Scientist: The target is a PRD domain protein from Bacillales.

Target sequence: MSALRERLDILFSTNTITPGAMKLCEATIERFVQPDNEKKYKKLVTHLGMAVTRIERSEELNAPPEEIMQEIRRSPHFAQAAENVKWIESQMDGELPDEERQYLIMHFVNASEI

Starting minibinder sequence: MSEARRRELERVRRLLAEWGKGEIPNKLLARGIAKILMRLAGEEEKKRAEAILRRVDENFNEPDAVRRELLRIYYELQ

The predicted pose of the binder on its target:
Amino acid sequence: MSALRERLDILFSTNTITPGAMKLCEATIERFVQPDNEKKYKKLVTHLGMAVTRIERSEELNAPPEEIMQEIRRSPHFAQAAENVKWIESQMDGELPDEERQYLIMHFVNASEI
Amino acid sequence: MSEARRRELERVRRLLAEWGKGEIPNKLLARGIAKILMRLAGEEEKKRAEAILRRVDENFNEPDAVRRELLRIYYELQ
Repeated sequence: MSALRERLDILFSTNTITPGAMKLCEATIERFVQPDNEKKYKKLVTHLGMAVTRIERSEELNAPPEEIMQEIRRSPHFAQAAENVKWIESQMDGELPDEERQYLIMHFVNASEI
Repeated sequence: MSEARRRELERVRRLLAEWGKGEIPNKLLARGIAKILMRLAGEEEKKRAEAILRRVDENFNEPDAVRRELLRIYYELQ
């Protein structure tokens, strides 16, 4: 079992993330994560689990700082990151709020550049 | 101090406040802060911020040192 999956199991078993969040994280790992790139996706997958849980629990959402997002939008990886987030949305009911979509795009761009 | 400069220094302060919270990778914060400081700084401080940015892009293995160096430049520009 990978370290990332062990982290998710802890978050789920402690009720830190919901079953719906866990299911989406597992689908995301299956889609994007391999043994040789797991470290690049750890923050993305952890954030996704927390984000979906916040949404399901009607908790407050905050967008990333605009100063960060301006650079992210200029990245050559931005279009692919946006497509990756659309794929995640295809695996859930409805769409992510814009705040969380921006965070996931930021994390996908970051993962592509490290 | 001009209004534009004040706004940019406030942006740096907000990015520094995000440091270590785990919501944003510290490497992205370091890059964002350094780029703003390069725009605000005189020639010597700009060279220091540029050197930090290159170090971050090449090897971001000492984030606390980077934060301290960026914070020092920020206070010098107050």

Colleague: Every structure and binding outcome here is a computed prediction rather than a measurement.

Scientist: Would the variant with K to N at binder position 35 be a stronger or a weaker candidate for binding the target?

Colleague: Neither; it is predicted to be about equivalent. K35, on the binder's second helix, forms a salt bridge with target E71, which the shorter, neutral asparagine only grazes. Binder L28 also picks up a contact with target I72, which may offset the loss. The starting design remains the running best.

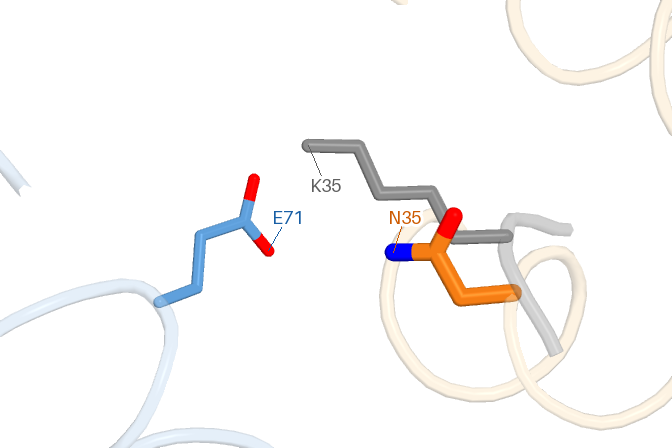
K to N at binder position 35 is shown near target E71, with the old side chain gray, the new one orange and target residues blue. Throughout, dashed lines are the polar contacts of just the one model drawn; some don't hold up in repeat predictions, and the text doesn't count them.

Scientist: True or false: R to K at position 11, together with E to M at position 18, would boost the binder's affinity.

Colleague: True, predicted affinity rises sharply. Both positions are on the first helix. Binder K11 still rests against target E67, though without the salt bridge that arginine made. Binder E18 had no stable partner, whereas M18 lies against target P65. A flexible, nonpolar side chain suits a proline ring, but the edits come together, so neither gets sole credit. Both carry forward into the new running best.

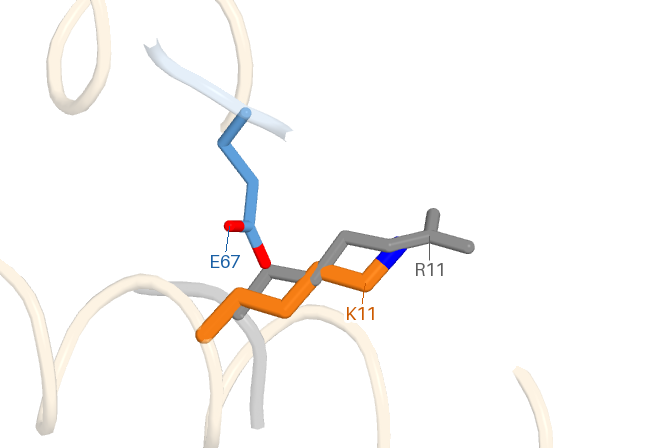
R to K at binder position 11 is shown with target E67.

Scientist: What's the binding outcome of M to T at position 18 plus R to K at position 31?

Colleague: A large predicted reduction. The shorter T18 loses the binder's contact with target P65 from that position. On the second helix, binder K31 fails to keep arginine's salt bridge with target E71, so positive charge alone seems insufficient there. Either loss could contribute, and neither edit is kept.

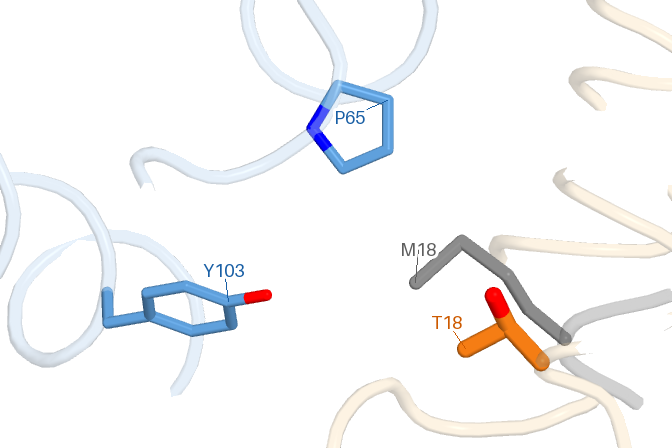
M to T at binder position 18 is shown with target P65 and Y103.

Scientist: Would P to A at position 25 make a stronger or a weaker candidate?

Colleague: Much weaker, the prediction says. In the running best, P25 sits in the loop between the first two helices and nestles against target K43, H107 and N110. With alanine, the binder cannot be placed reliably on the target. Proline's ring probably supplies both a packing surface and a restraint on the loop's shape.

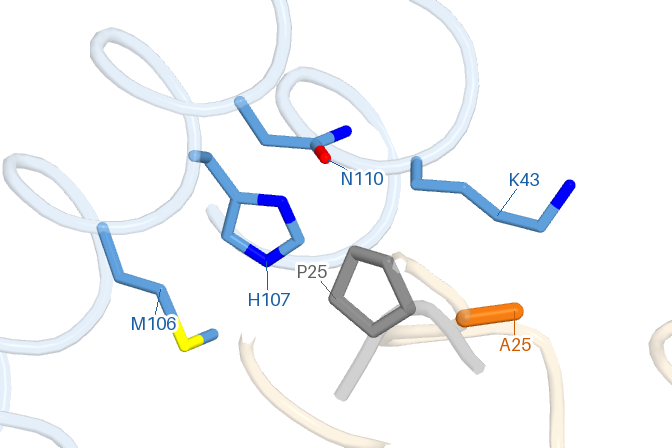
P to A at binder position 25 is shown with target K43, M106, H107 and N110.

Scientist: True or false: I to F at position 24 would boost affinity.

Colleague: False; modelled affinity falls steeply. I24, in the same binder loop, fits against target P65 and M106, and the phenylalanine variant has no dependable bound arrangement. Both side chains are hydrophobic, so I infer that this spot is selective about shape.

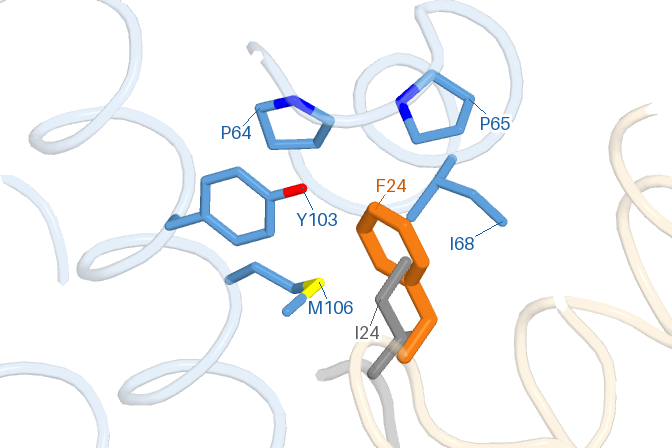
I to F at binder position 24 is shown with target P64, P65, I68, Y103 and M106.

Scientist: What's the binding outcome of L to K at position 28?

Colleague: A large reduction in computed binding. Binder L28 reaches from the second helix to target I68, M106 and N110. With lysine, it is unclear how the binder would sit. Burying a charge against this largely nonpolar patch is likely costly, as is giving up leucine's particular fit.

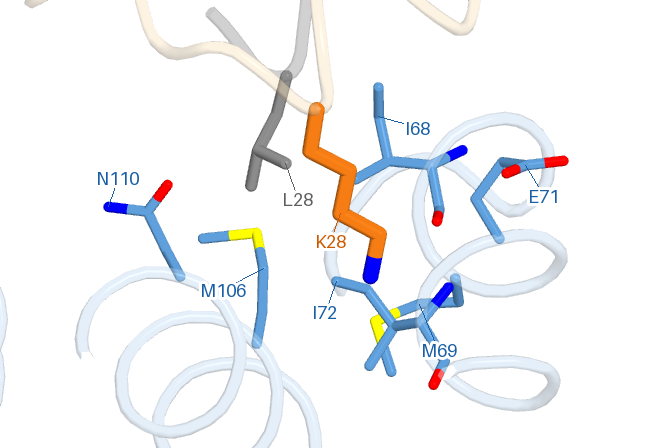
L to K at binder position 28 is overlaid on the earlier design's pose, with target I68, M69, E71, I72, M106 and N110.

Scientist: Would the variant with G to D at position 22 be stronger or weaker?

Colleague: Neither; its predicted binding is about the same. Binder G22 is a loop residue with no lasting target contact, and aspartate adds a salt bridge to target K43. Such a pair may barely repay the cost of shedding water from both charges. The running best keeps glycine.

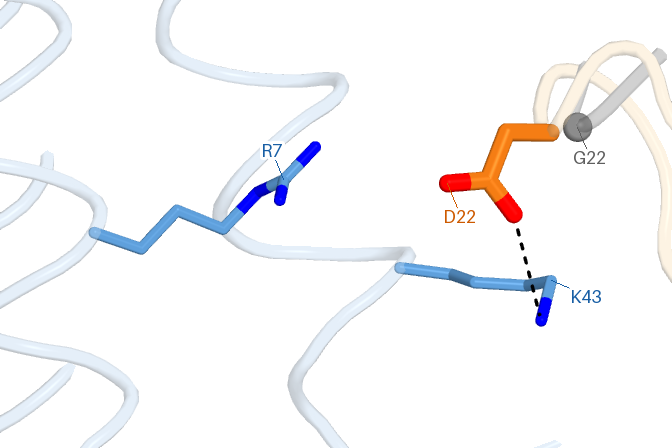
G to D at binder position 22 is shown with target R7 and K43.

Scientist: True or false: K to Y at position 35 would raise affinity.

Colleague: False; predicted affinity goes down. In the running best, K35 both leans on target E71 and pairs with its charge. Tyrosine keeps the packing but loses the salt bridge, and binder R31 gains packing against the same glutamate. Asparagine lost that bridge without a penalty in the starting design, so the cause may be the bulky ring or the changed background rather than charge alone. K35 stays.

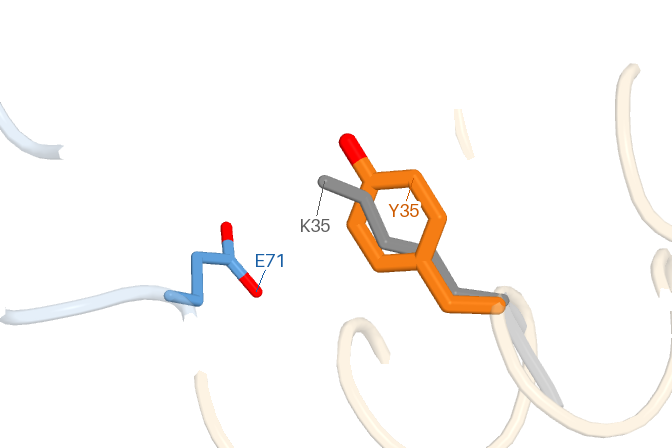
K to Y at binder position 35 is shown with target E71.

Scientist: What's the binding outcome of I to L at position 24?

Colleague: A large predicted drop. Binder I24 meets target P65 and M106, while the leucine variant finds no convincing placement. Leucine has the same size but branches one carbon farther from the backbone. Together with the phenylalanine result, this suggests that the site depends on isoleucine's exact shape.

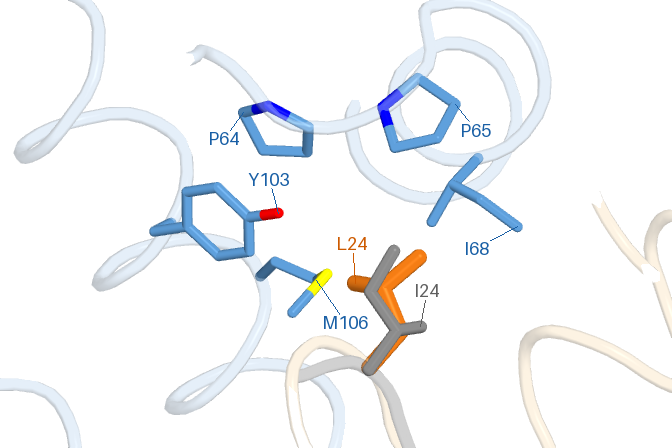
I to L at binder position 24 is overlaid on the earlier design's pose, with target P64, P65, I68, Y103 and M106.

Scientist: Would L to I at position 28 give a stronger or a weaker candidate?

Colleague: Far weaker, by prediction. Binder I28 touches target I68, M106 and N110, just as leucine does, but the salt bridge between binder R31 and target E71 disappears. Branching next to the backbone may shift how the helix sits. Keeping the same neighbours does not guarantee an equally good fit.

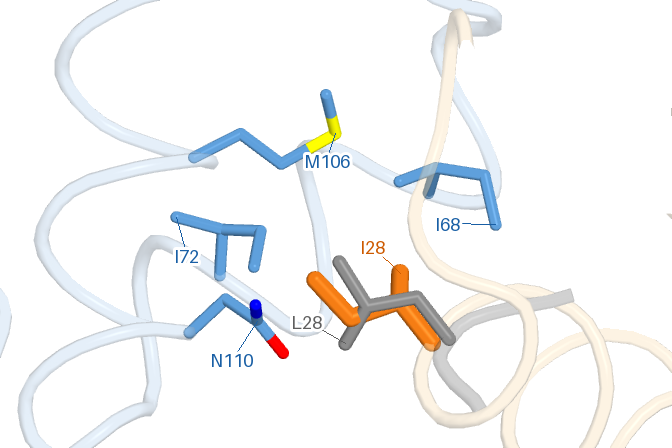
L to I at binder position 28 is shown with target I68, I72, M106 and N110.

Scientist: True or false: R to H at position 14, along with G to Q at position 22, would boost affinity.

Colleague: False; computed affinity stays about level. On the first helix, binder R14 has a salt bridge with target E67, whereas histidine merely brushes target P65. Binder Q22 adds a hydrogen bond to target K43. Elsewhere, binder K11 gains a salt bridge with target E67, and binder E23 gains a backbone hydrogen bond to target H107. These polar gains and losses may cancel, and neither edit carries forward.

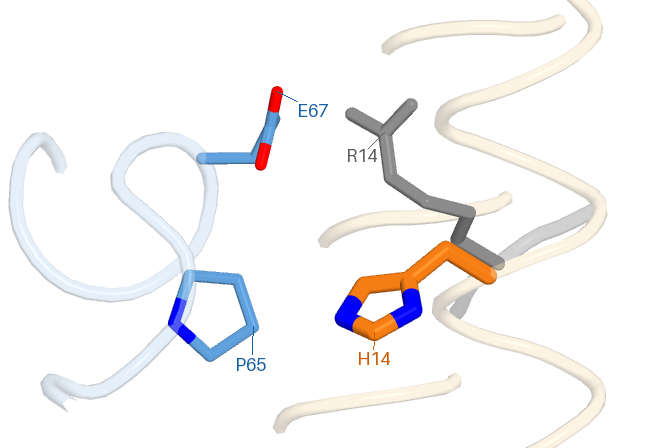
R to H at binder position 14 is shown with target P65 and E67.

Scientist: What's the binding outcome of K to Y at position 11?

Colleague: A steep reduction is predicted. Binder K11 lies along target E67, and with tyrosine no trustworthy complex emerges. Arginine and lysine both make contact here, which suggests that a flexible, positive side chain suits this acidic neighbour better than a rigid aromatic one.

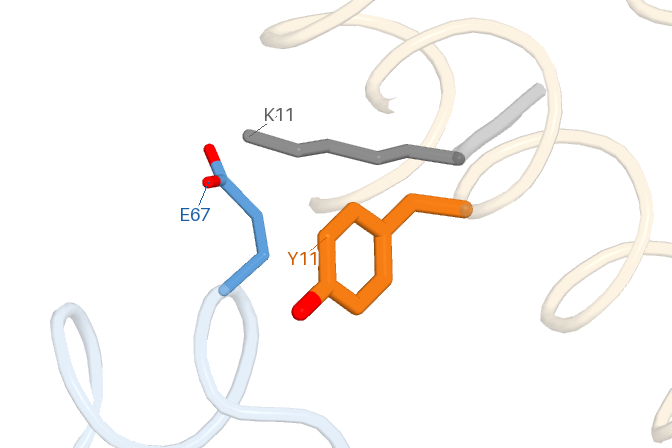
K to Y at binder position 11 is shown with target E67.

Scientist: Would the variant with P to R at position 25 be stronger or weaker?

Colleague: It is expected to be much weaker. The seating of binder P25 against target K43, H107 and N110 gives way to an uncertain binding mode. Arginine might be repelled by target K43, but small, neutral alanine also fares badly, so losing the proline ring is the simpler explanation.

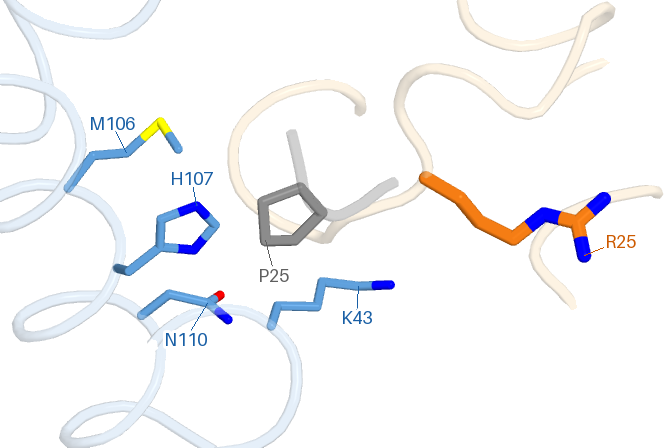
P to R at binder position 25 is overlaid on the earlier design's pose, with target K43, M106, H107 and N110.

Scientist: True or false: Y to E at position 75 would increase affinity.

Colleague: True, predicted affinity goes up. This position is on the binder's fourth helix, and neither side chain makes a consistent contact with the target, so the contacts don't explain the gain. E75 joins K11 and M18 in the running best.

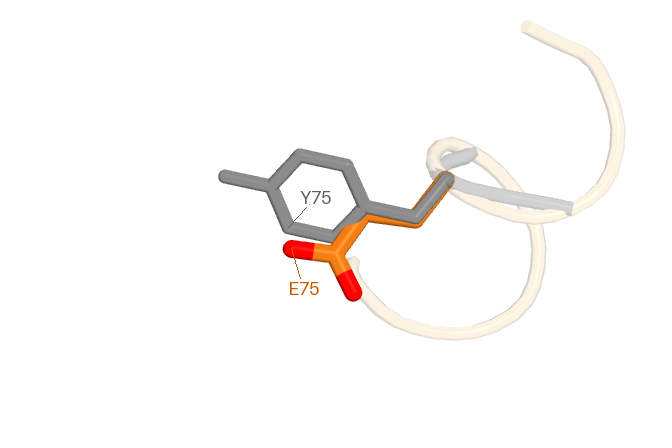
Y to E at binder position 75 is shown, with no target residue close enough to draw.

Scientist: What's the binding outcome of L to R at position 29?

Colleague: A large loss of modelled binding. L29, on the binder's second helix, only skims target I68, yet the arginine variant has no well-defined position on the target. So light a contact hardly accounts for that. Leucine may instead support the binder's own fold, where a long, charged side chain could be disruptive. L29 stays.

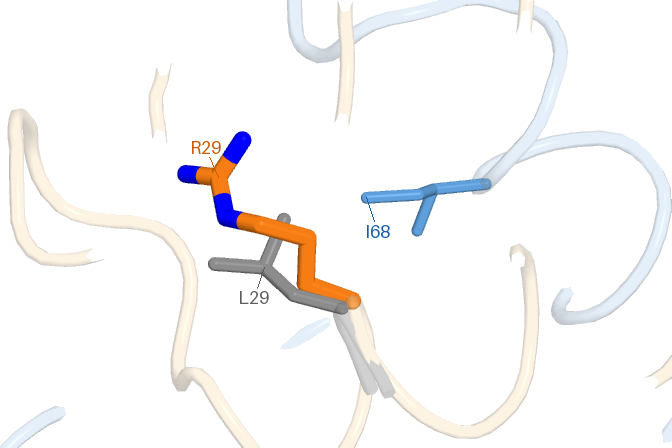
L to R at binder position 29 is shown with target I68.

Scientist: Would G to V at position 32 make a stronger or a weaker candidate?

Colleague: Far stronger, according to the prediction. G32, on the binder's second helix, scarcely reaches target I68, while valine presses against target E67, I68 and E71. It plausibly fills a gap, and replacing glycine may also steady the helix. The neighbours adjust too. Binder I24 trades target P65 for I68, binder P25 leaves target K43 and H107 and gains M106, and binder L28 adds target E71. This variant becomes the running best.

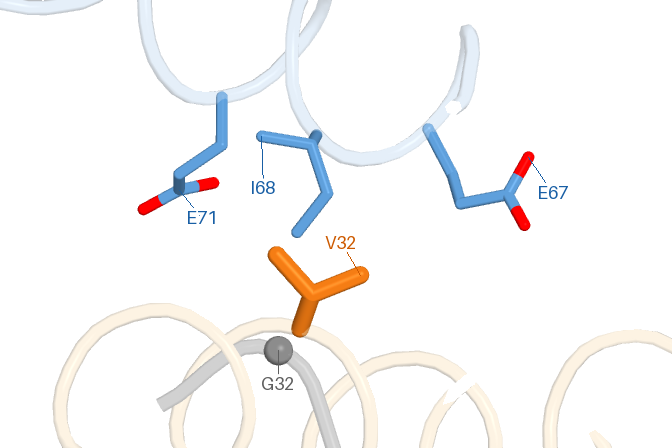
G to V at binder position 32 is shown with target E67, I68 and E71.

Scientist: Which design is best overall?

Colleague: The one combining R to K at position 11, E to M at position 18, G to V at position 32 and Y to E at position 75. It is predicted to bind far better than the start, and its interface is modelled with confidence.

Final sequence: MSEARRRELEKVRRLLAMWGKGEIPNKLLARVIAKILMRLAGEEEKKRAEAILRRVDENFNEPDAVRRELLRIYEELQ

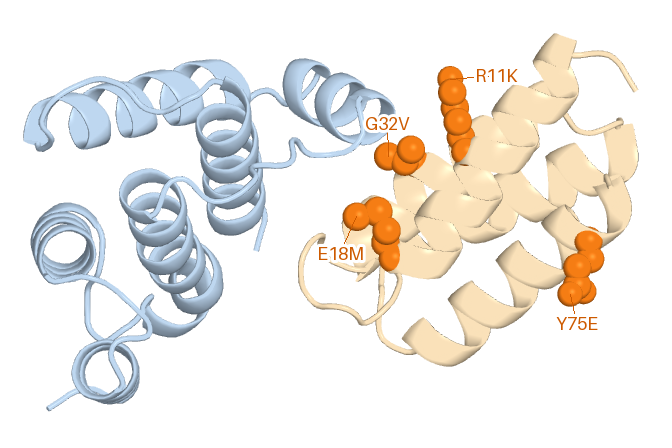
The whole final complex is shown with the target pale blue, the binder pale orange and the side chains that differ from the start as orange spheres.

Scientist: What does this target want from a binder?

Colleague: The predictions favor closely fitted nonpolar side chains over target P65, I68 and M106. On the binder's first helix, L15 and M18 cover target P65, although L15 is never varied and M18 never changes alone. In the binder's loop, they favor isoleucine at 24, against target I68, Y103 and M106, and proline at 25, against target M106 and N110. On the second helix, they favor leucine at 28 and a compact valine at 32, both meeting target I68.

Beside that patch, they favor long, positive side chains facing the target's glutamates: binder K11 by target E67, and binder R31 and K35 paired with target E71. They also favor binder L29 and E75, for reasons the contacts leave open.

They argue against tyrosine at binder positions 11 and 35, positive charge at 28 and 29, and replacing the proline at 25. Extra polar contacts from binder position 22 come with no clear predicted gain. Even swapping leucine and isoleucine at 24 or 28 sharply lowers predicted binding, so those side chains appear to need a matching shape as well as hydrophobicity.